# A helical minibinder against an ArsR family regulator

The starting design was a 65-residue minibinder that laid its second and third helices against a bacterial regulatory protein of the ArsR family, from Alphaproteobacteria.

Target: MADPDTDPGQGPGGADIDDLAAVYRALGHPARLRILTELAARSQACCGEIVDVLPLAQSTVSQHLQVLKDAGLLTCDVRGRTCCYRLSETAITRAEGLSADLMQRLASSAGVGCRKGIEGKSMETSE

Starting design: MSKKSKAERILKTAKRLEKKYGRGFRFLFFGTALANEDLSEDEKIEIFELLVELFEALKKKKKKN

A model of the two together, with the target as the first chain:
């Protein structure tokens, strides 16, 4: 099936896979997920505000914030010597979509029954 | 609570949330677990629960827009 909007060379590339891998690594820590959840509940939060709600030292929170920022999950608005962070909702949505697209492409390309295992009954019922 | 019981609850929750939030949530969790192979099973369960909270918080914010 040829989709004119989807050129064979426009699927997930090396940069997208590297971006996705960085996101996976960044999400693999409970403290970082708690930080992200706080930022999802607020429009932005400065480091001190994040430290106040987590049982972690400020230096540890700063390290986690840097990991999240480097993965593209946060943006930082620098005010003098203070960083205030905002969640990049588009980065999380993009990672979610890349994950689903990659898994579907792998299942289709390899002819593996992963789709059957994932959904279980989609072949027997029209879904 | 045993590891097997927690895993069963996580799978039931993932199925329910996948219907609500789409297929990408489950795949994002699986990718996260695979990319961080040094996590213990208890840490993977905690990661899953926190991802659920994150997605619920994101959906609330999106609804305000």
């Amino acid at each position: 099936m040829a989709d004119p909007d989807t050129d064979p060379g426009q699927g997930p590339g090396g940069a997208d896979i590297d971006d996705l891998a960085a996101v996976y690594r960044a999400l693999g820590h409970p403290a970082r997920l708690r930080i992200l959840t706080e930022l999802a509940a607020r429009s932005q939060a400065c480091c001190g505000e994040i430290v106040d709600v987590l049982p972690l030292a400020q230096s540890t929170v700063s390290q986690h914030l840097q990991v999240l920022k480097d993965a593209g999950l946060l943006t930082c608005d620098v005010r003098g010597r203070t960083c205030c962070y905002r969640l990049s909702e588009t980065a999380i949505t993009r990672a979610e979509g890349l994950s689903a697209d990659l898994m579907q492409r792998l299942a289709s390309s390899a002819g593996v029954g992963c789709r059957k295992g994932i959904e279980g009954k989609s072949m027997e019922t029209s879904e | 609570m045993s590891k097997k019981s927690k895993a069963e609850r996580i799978l039931k929750t993932a199925k329910r949330l996948e219907k609500k939030y789409g297929r990408g949530f489950r795949f994002l969790f699986f990718g996260t677990a695979l990319a961080n192979e040094d996590l213990s099973e208890d840490e993977k369960i905690e990661i899953f629960e926190l991802l659920v909270e994150l997605f619920e918080a994101l959906k609330k914010k999106k609804k305000k827009n």

On the binder's second helix, Phe27 lay against target Ser99, Ala100 and Met103, while binder Leu28, Thr32 and Ala35 covered the patch around target Tyr24 and Leu27. The third helix ran Ile47, Leu50, Leu51, Leu54 and Leu58 along a largely nonpolar stretch of the target, from Pro30 to Ala40. Salt bridges flanked that row, joining binder Glu46 to target Arg34 and binder Lys61 to target Glu89.

All structures and binding changes were computed rather than measured, with each mutant ranked by how a structure prediction model rated its interface. Every replacement was made in the binder, and each mutant was built on and compared with the reference, the best design up to that point.

## The two contact helices

The first mutant, F25R, F27L and L50P, ranked far worse than the starting design. It could not be placed reliably on the target, so its contacts were unknown. Binder Leu50 had rested on target Pro30, Leu33 and Arg34. Proline, which lacks a backbone amide hydrogen, may have disrupted the helix there, although its effect was not isolated.

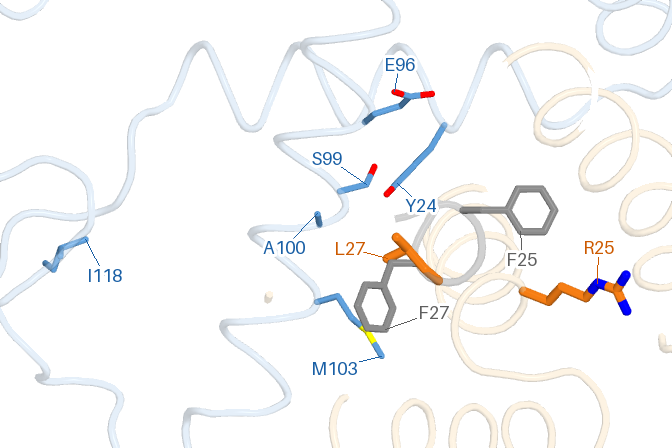
F27L and F25R near target Glu96, Ser99, Ala100 and Met103, with old side chains in gray, new ones in orange and target residues in blue. Only one of the repeated predictions is pictured each time, with dashes for its possible hydrogen bonds; the discussion ignores those that don't recur across predictions.

Combining G24R, L54Y and F55L also gave a far worse ranking, with no trustworthy model of the complex. Binder Leu54 had contacted target Leu36, and binder Phe55 and, faintly, Gly24 had met target Glu96. A bulky arginine in place of glycine, or a tyrosine hydroxyl in nonpolar surroundings, might have been hard to accommodate.

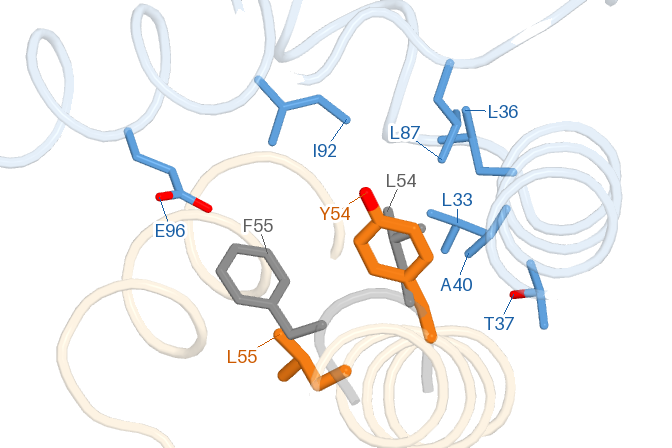
L54Y and F55L with target Leu36, Ala40, Leu87, Ile92 and Glu96.

With F27I, I47V and L54I, the design ranked worse, and its position on the target was uncertain. All three sites had made contacts, binder Ile47 with target Gly28, Pro30 and Leu33. Since every new side chain remained hydrophobic, the likely difficulty was size or shape.

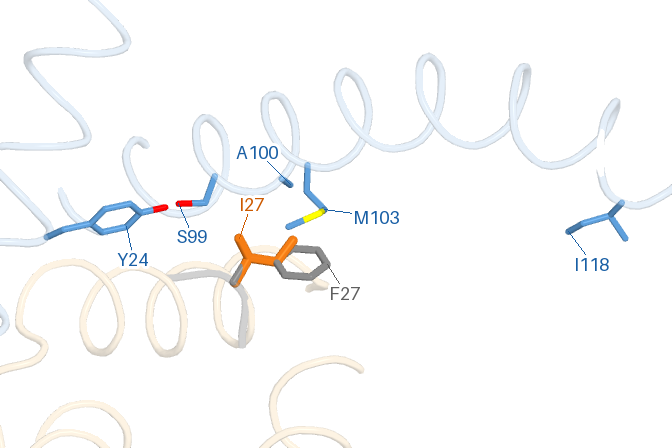
F27I beside target Ser99, Ala100 and Met103.

The mutant carrying L28M, E46M and L50N ranked worse as well. No dependable structure emerged, but methionine could not have kept the salt bridge from binder Glu46 to target Arg34, and asparagine brought a polar amide to a site that had faced target Pro30 and Leu33.

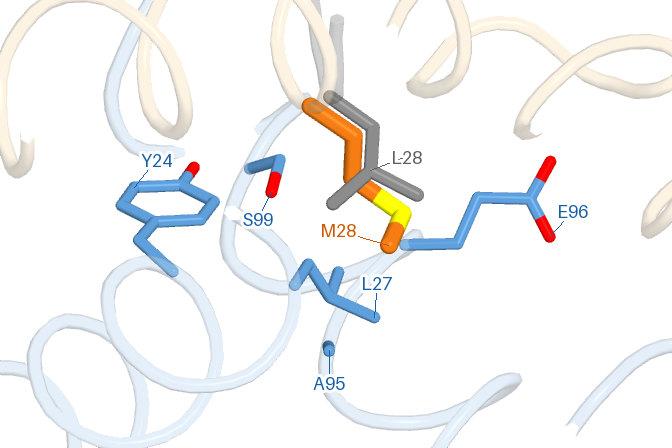
L28M among target Tyr24, Leu27, Ala95 and Glu96.

R26V, L28M and E46S together left the ranking about the same. Binder Met28 kept leucine's contact with target Ala95 but exchanged Tyr24 and Leu27 for Glu96. Binder Ser46 lost the salt bridge and only grazed target Pro30, while position 26 had no consistent partner before or after. The bridge to target Arg34 therefore appeared dispensable, at least in this combination.

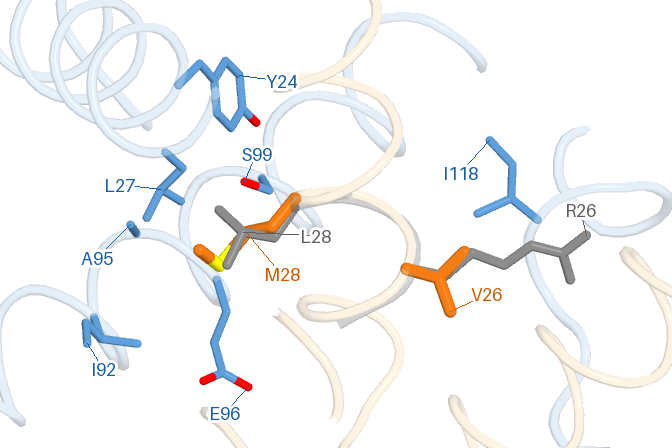
L28M and R26V with target Tyr24, Leu27, Ala95 and Glu96.

## Along the target helix from Pro30 to Ala40

A mutant with R23I, E53Q and L58F ranked roughly level with the reference. Binder Phe58 retained target Glu89 and Ile92 and reached Leu87 instead of Ala40, and binder Lys61 gained a hydrogen bond to the backbone of target Arg42. The new Ile23 and Gln53 only brushed the target. These shifts brought no clear net benefit.

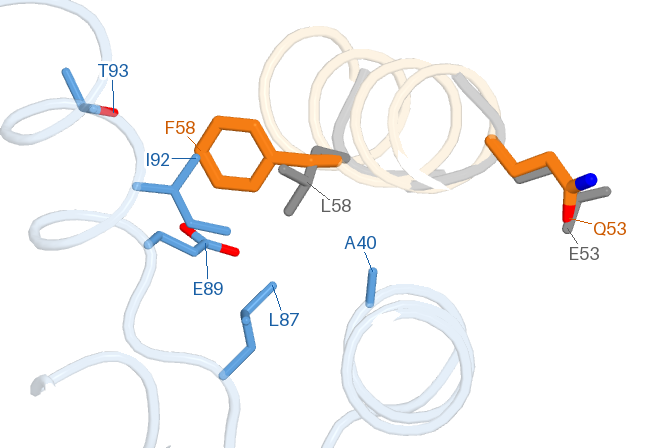
L58F and E53Q, shown with target Ala40, Leu87, Glu89 and Ile92.

The ranking was far worse for E46F, I47L and E53I, and the binding mode was unresolved. The replacements exchanged two charges for hydrophobic groups and altered the branching of the side chain facing target Gly28, Pro30 and Leu33. Because serine had been tolerated at binder position 46, loss of its salt bridge alone seemed an insufficient explanation.

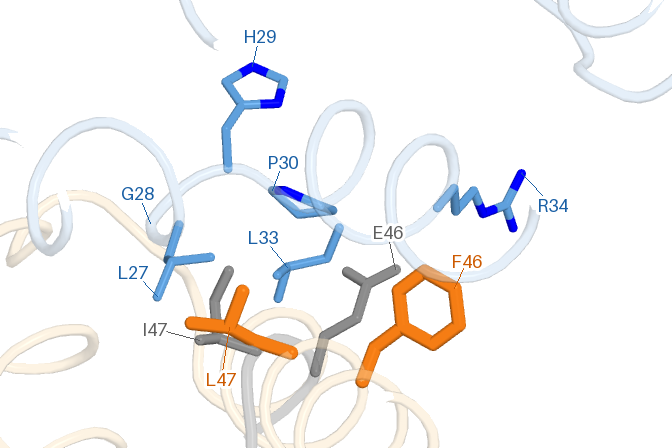
I47L and E46F near target Gly28, Pro30, Leu33 and Arg34.

F27L, T32I and L54I made little difference to the ranking. Binder Leu27 kept the partners of the phenylalanine, Ile32 added target Tyr24, and binder Ile54 added target Thr37. Other contacts were both gained and lost. F27L and L54I had each appeared in a poorer mutant, so their tolerance here suggested that their earlier companions had contributed to those declines.

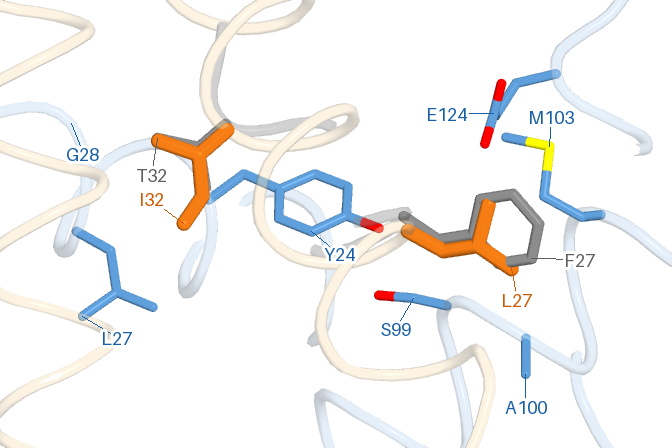
F27L and T32I with target Tyr24, Leu27, Ser99, Ala100 and Met103.

The R23E, L54F and F55V mutant likewise ranked about the same. Binder Phe54 extended beyond target Leu36 to Ala40 and Leu87, whereas binder Val55 lost the contact with target Glu96, and position 23 stayed uninvolved. A gain at one site may have offset a loss at its neighbor.

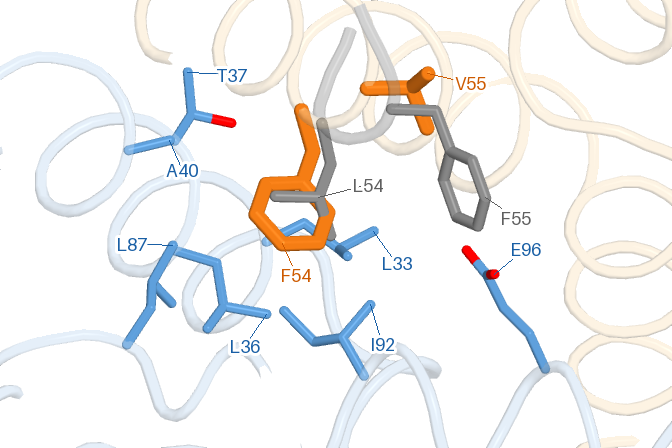
L54F and F55V beside target Leu36, Ala40, Leu87 and Glu96.

Introducing F25V, L50K and L54M produced a design that ranked worse. Its placement was too doubtful for contacts to be read, though a charged lysine beside target Pro30 and Leu33, and close to the like charge of Arg34, was a plausible liability. The starting design remained the reference.

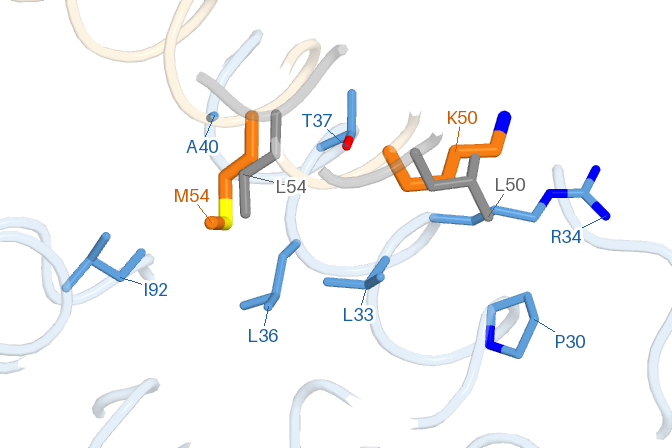
L50K and L54M along target Pro30, Leu33, Arg34 and Leu36.

## The surfaces around target Leu87, Glu89 and Met103

T32I, L54F and K62R ranked better, and this mutant became the reference. Binder Phe54 spanned target Leu36, Ala40, Leu87 and Ile92, where leucine had engaged only Leu36. Binder Ile32 again added target Tyr24 to Leu27, while binder Arg62 just skimmed target Glu89 and binder Leu51 lost target Leu33. Broader hydrophobic coverage probably helped, but T32I and L54F had each occurred in a neutral mutant, and neither could be credited alone.

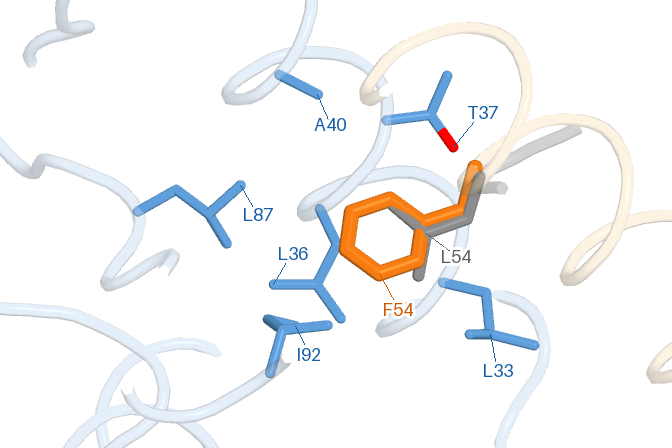
L54F among target Leu36, Ala40, Leu87 and Ile92.

Adding F27A, F30N and K61R gave a better ranking again, and all three were carried forward. Binder Arg61 preserved the salt bridge with target Glu89, lay against Ala40 and donated a hydrogen bond to the backbone of Leu39. Its guanidinium group, able to serve several acceptors at once, may have suited this end of the target helix. Meanwhile, binder Ala27 held on to target Ser99 and Ala100, and binder Asn30 took over its contact with target Met103.

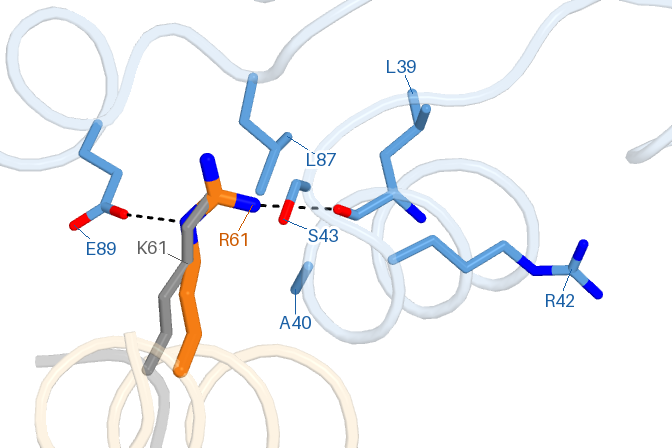
K61R with target Leu39, Ala40, Arg42 and Glu89.

Against this new reference, I47V, L58A and R61M ranked worse. Binder Met61 touched target Ala40 and Ser43 but made neither the salt bridge nor the backbone hydrogen bond. Binder Val47 no longer reached target His29, and binder Ala58 gave up target Glu89 for a glancing contact with Ala40. Lost polar bonds and thinner packing could both have contributed.

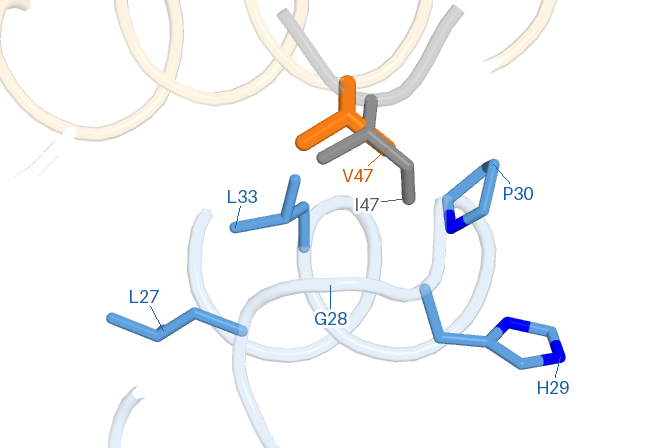
I47V near target Gly28, His29, Pro30 and Leu33.

## Target Leu33 and the flanking patches

The mutant with L50A, K64N and N65Q ranked better and took over as the reference. Binder Ala50 kept target Leu33 but released Pro30 and Arg34, and binder Leu51 regained its contact with target Leu33. Binder positions 64 and 65 had no lasting contact in either form, and a salt bridge that binder Arg62 had made to target Glu89 in the preceding reference disappeared. A small, helix-favoring alanine may have let the helix settle more comfortably, but the contacts did not clearly explain the gain.

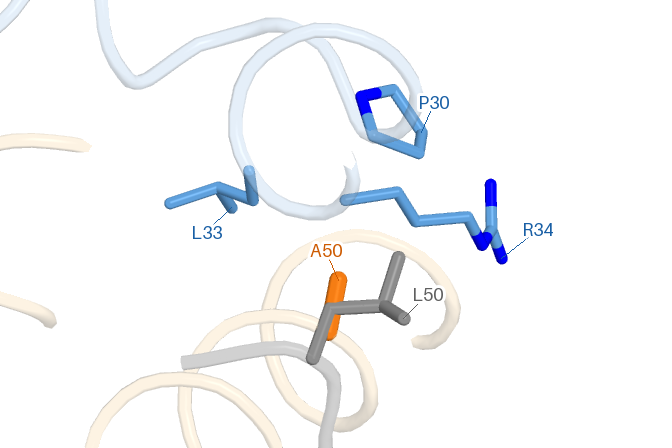
L50A facing target Pro30, Leu33 and Arg34.

A worse ranking followed A27D, L28V and F54M. Binder Met54 retained target Leu36 and a backbone hydrogen bond to Thr37 but lost Ala40, Leu87 and Ile92. Binder Val28 left target Tyr24, Leu27 and Ala95 for Glu96. New contacts, including one from binder Asp27 to target Met103, apparently did not make up for the reduced coverage of both hydrophobic patches.

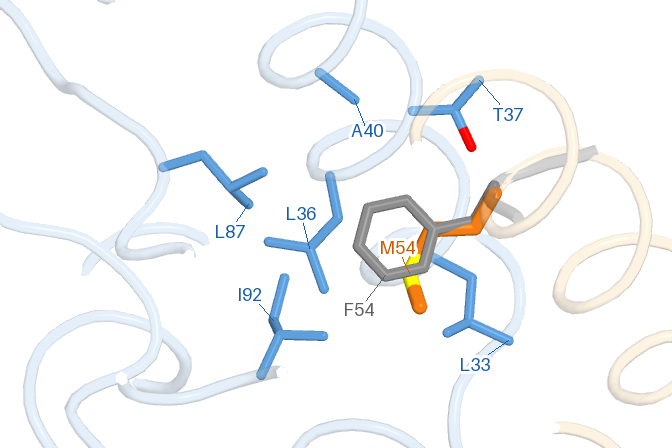
F54M with target Leu36, Thr37, Ala40, Leu87 and Ile92.

The combination of G31I, L51F and R61K ranked far worse. Binder Lys61 stayed against target Ala40 and Glu89 but lacked arginine's salt bridge and backbone hydrogen bonds, which in the reference reached Leu39, Ala40 and Arg42. Binder Ile31 pressed on target Tyr24 and Met103, and binder Phe51 still met target Leu33. Their bulk may have displaced the helices, since binder Leu28, Ala35 and Phe54 lost target Leu27, Tyr24 and Ile92, respectively.

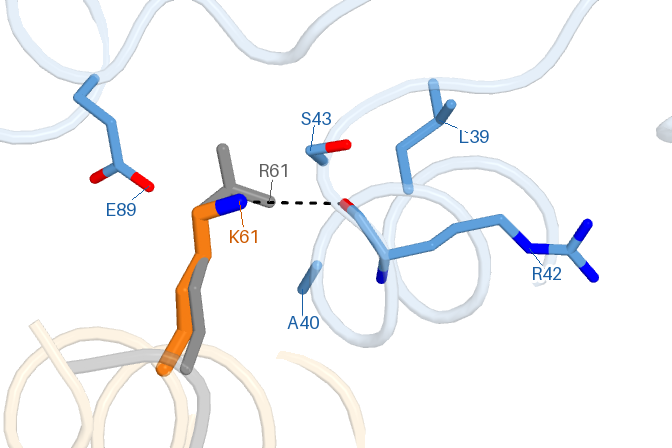
R61K beside target Leu39, Ala40, Arg42 and Glu89.

## The interface as a whole

The best design was the reference established by L50A, K64N and N65Q, which also carried F27A, F30N, T32I, L54F, K61R and K62R. It ranked far better than the starting design, and its interface was predicted with confidence.

Final design: MSKKSKAERILKTAKRLEKKYGRGFRALFNGIALANEDLSEDEKIEIFEALVEFFEALKKRRKNQ

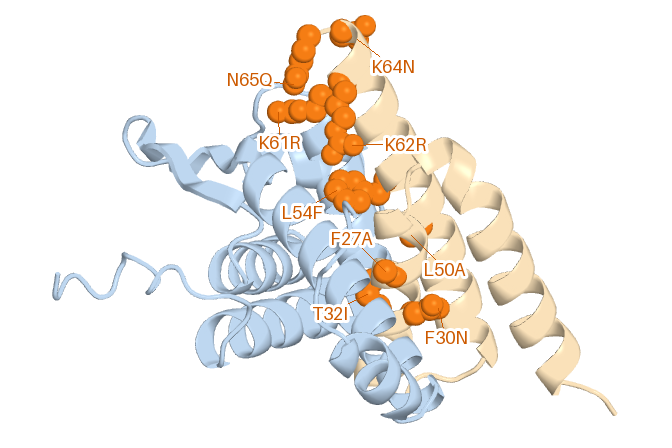
The final complex, with the target in pale blue, the binder in pale orange and side chains that differ from the start as orange spheres.

The predictions favored a closely fitted hydrophobic face ending in a polar anchor, although every preference was inferred from replacements made in groups. On the binder's third helix, they favored phenylalanine at 54 to span target Leu36, Ala40, Leu87 and Ile92, and arginine at binder position 61 to link target Glu89 with the backbone around Ala40. Binder Ile47, a small Ala50 and Leu51 suited the surface around target Leu33. On the second helix, binder Leu28 and Ile32 supplied aliphatic cover for target Tyr24 and Leu27, with binder Asn36 in the following loop bonding to the backbone of target Tyr24. Binder position 27 did not need an aromatic ring, and the salt bridge from position 46 appeared optional.

The predictions disfavored combinations that put proline, asparagine or lysine at binder position 50, replaced Ile47 with valine or leucine, used methionine or tyrosine at 54, gave up Arg61, or added bulk at 31 and 51 together.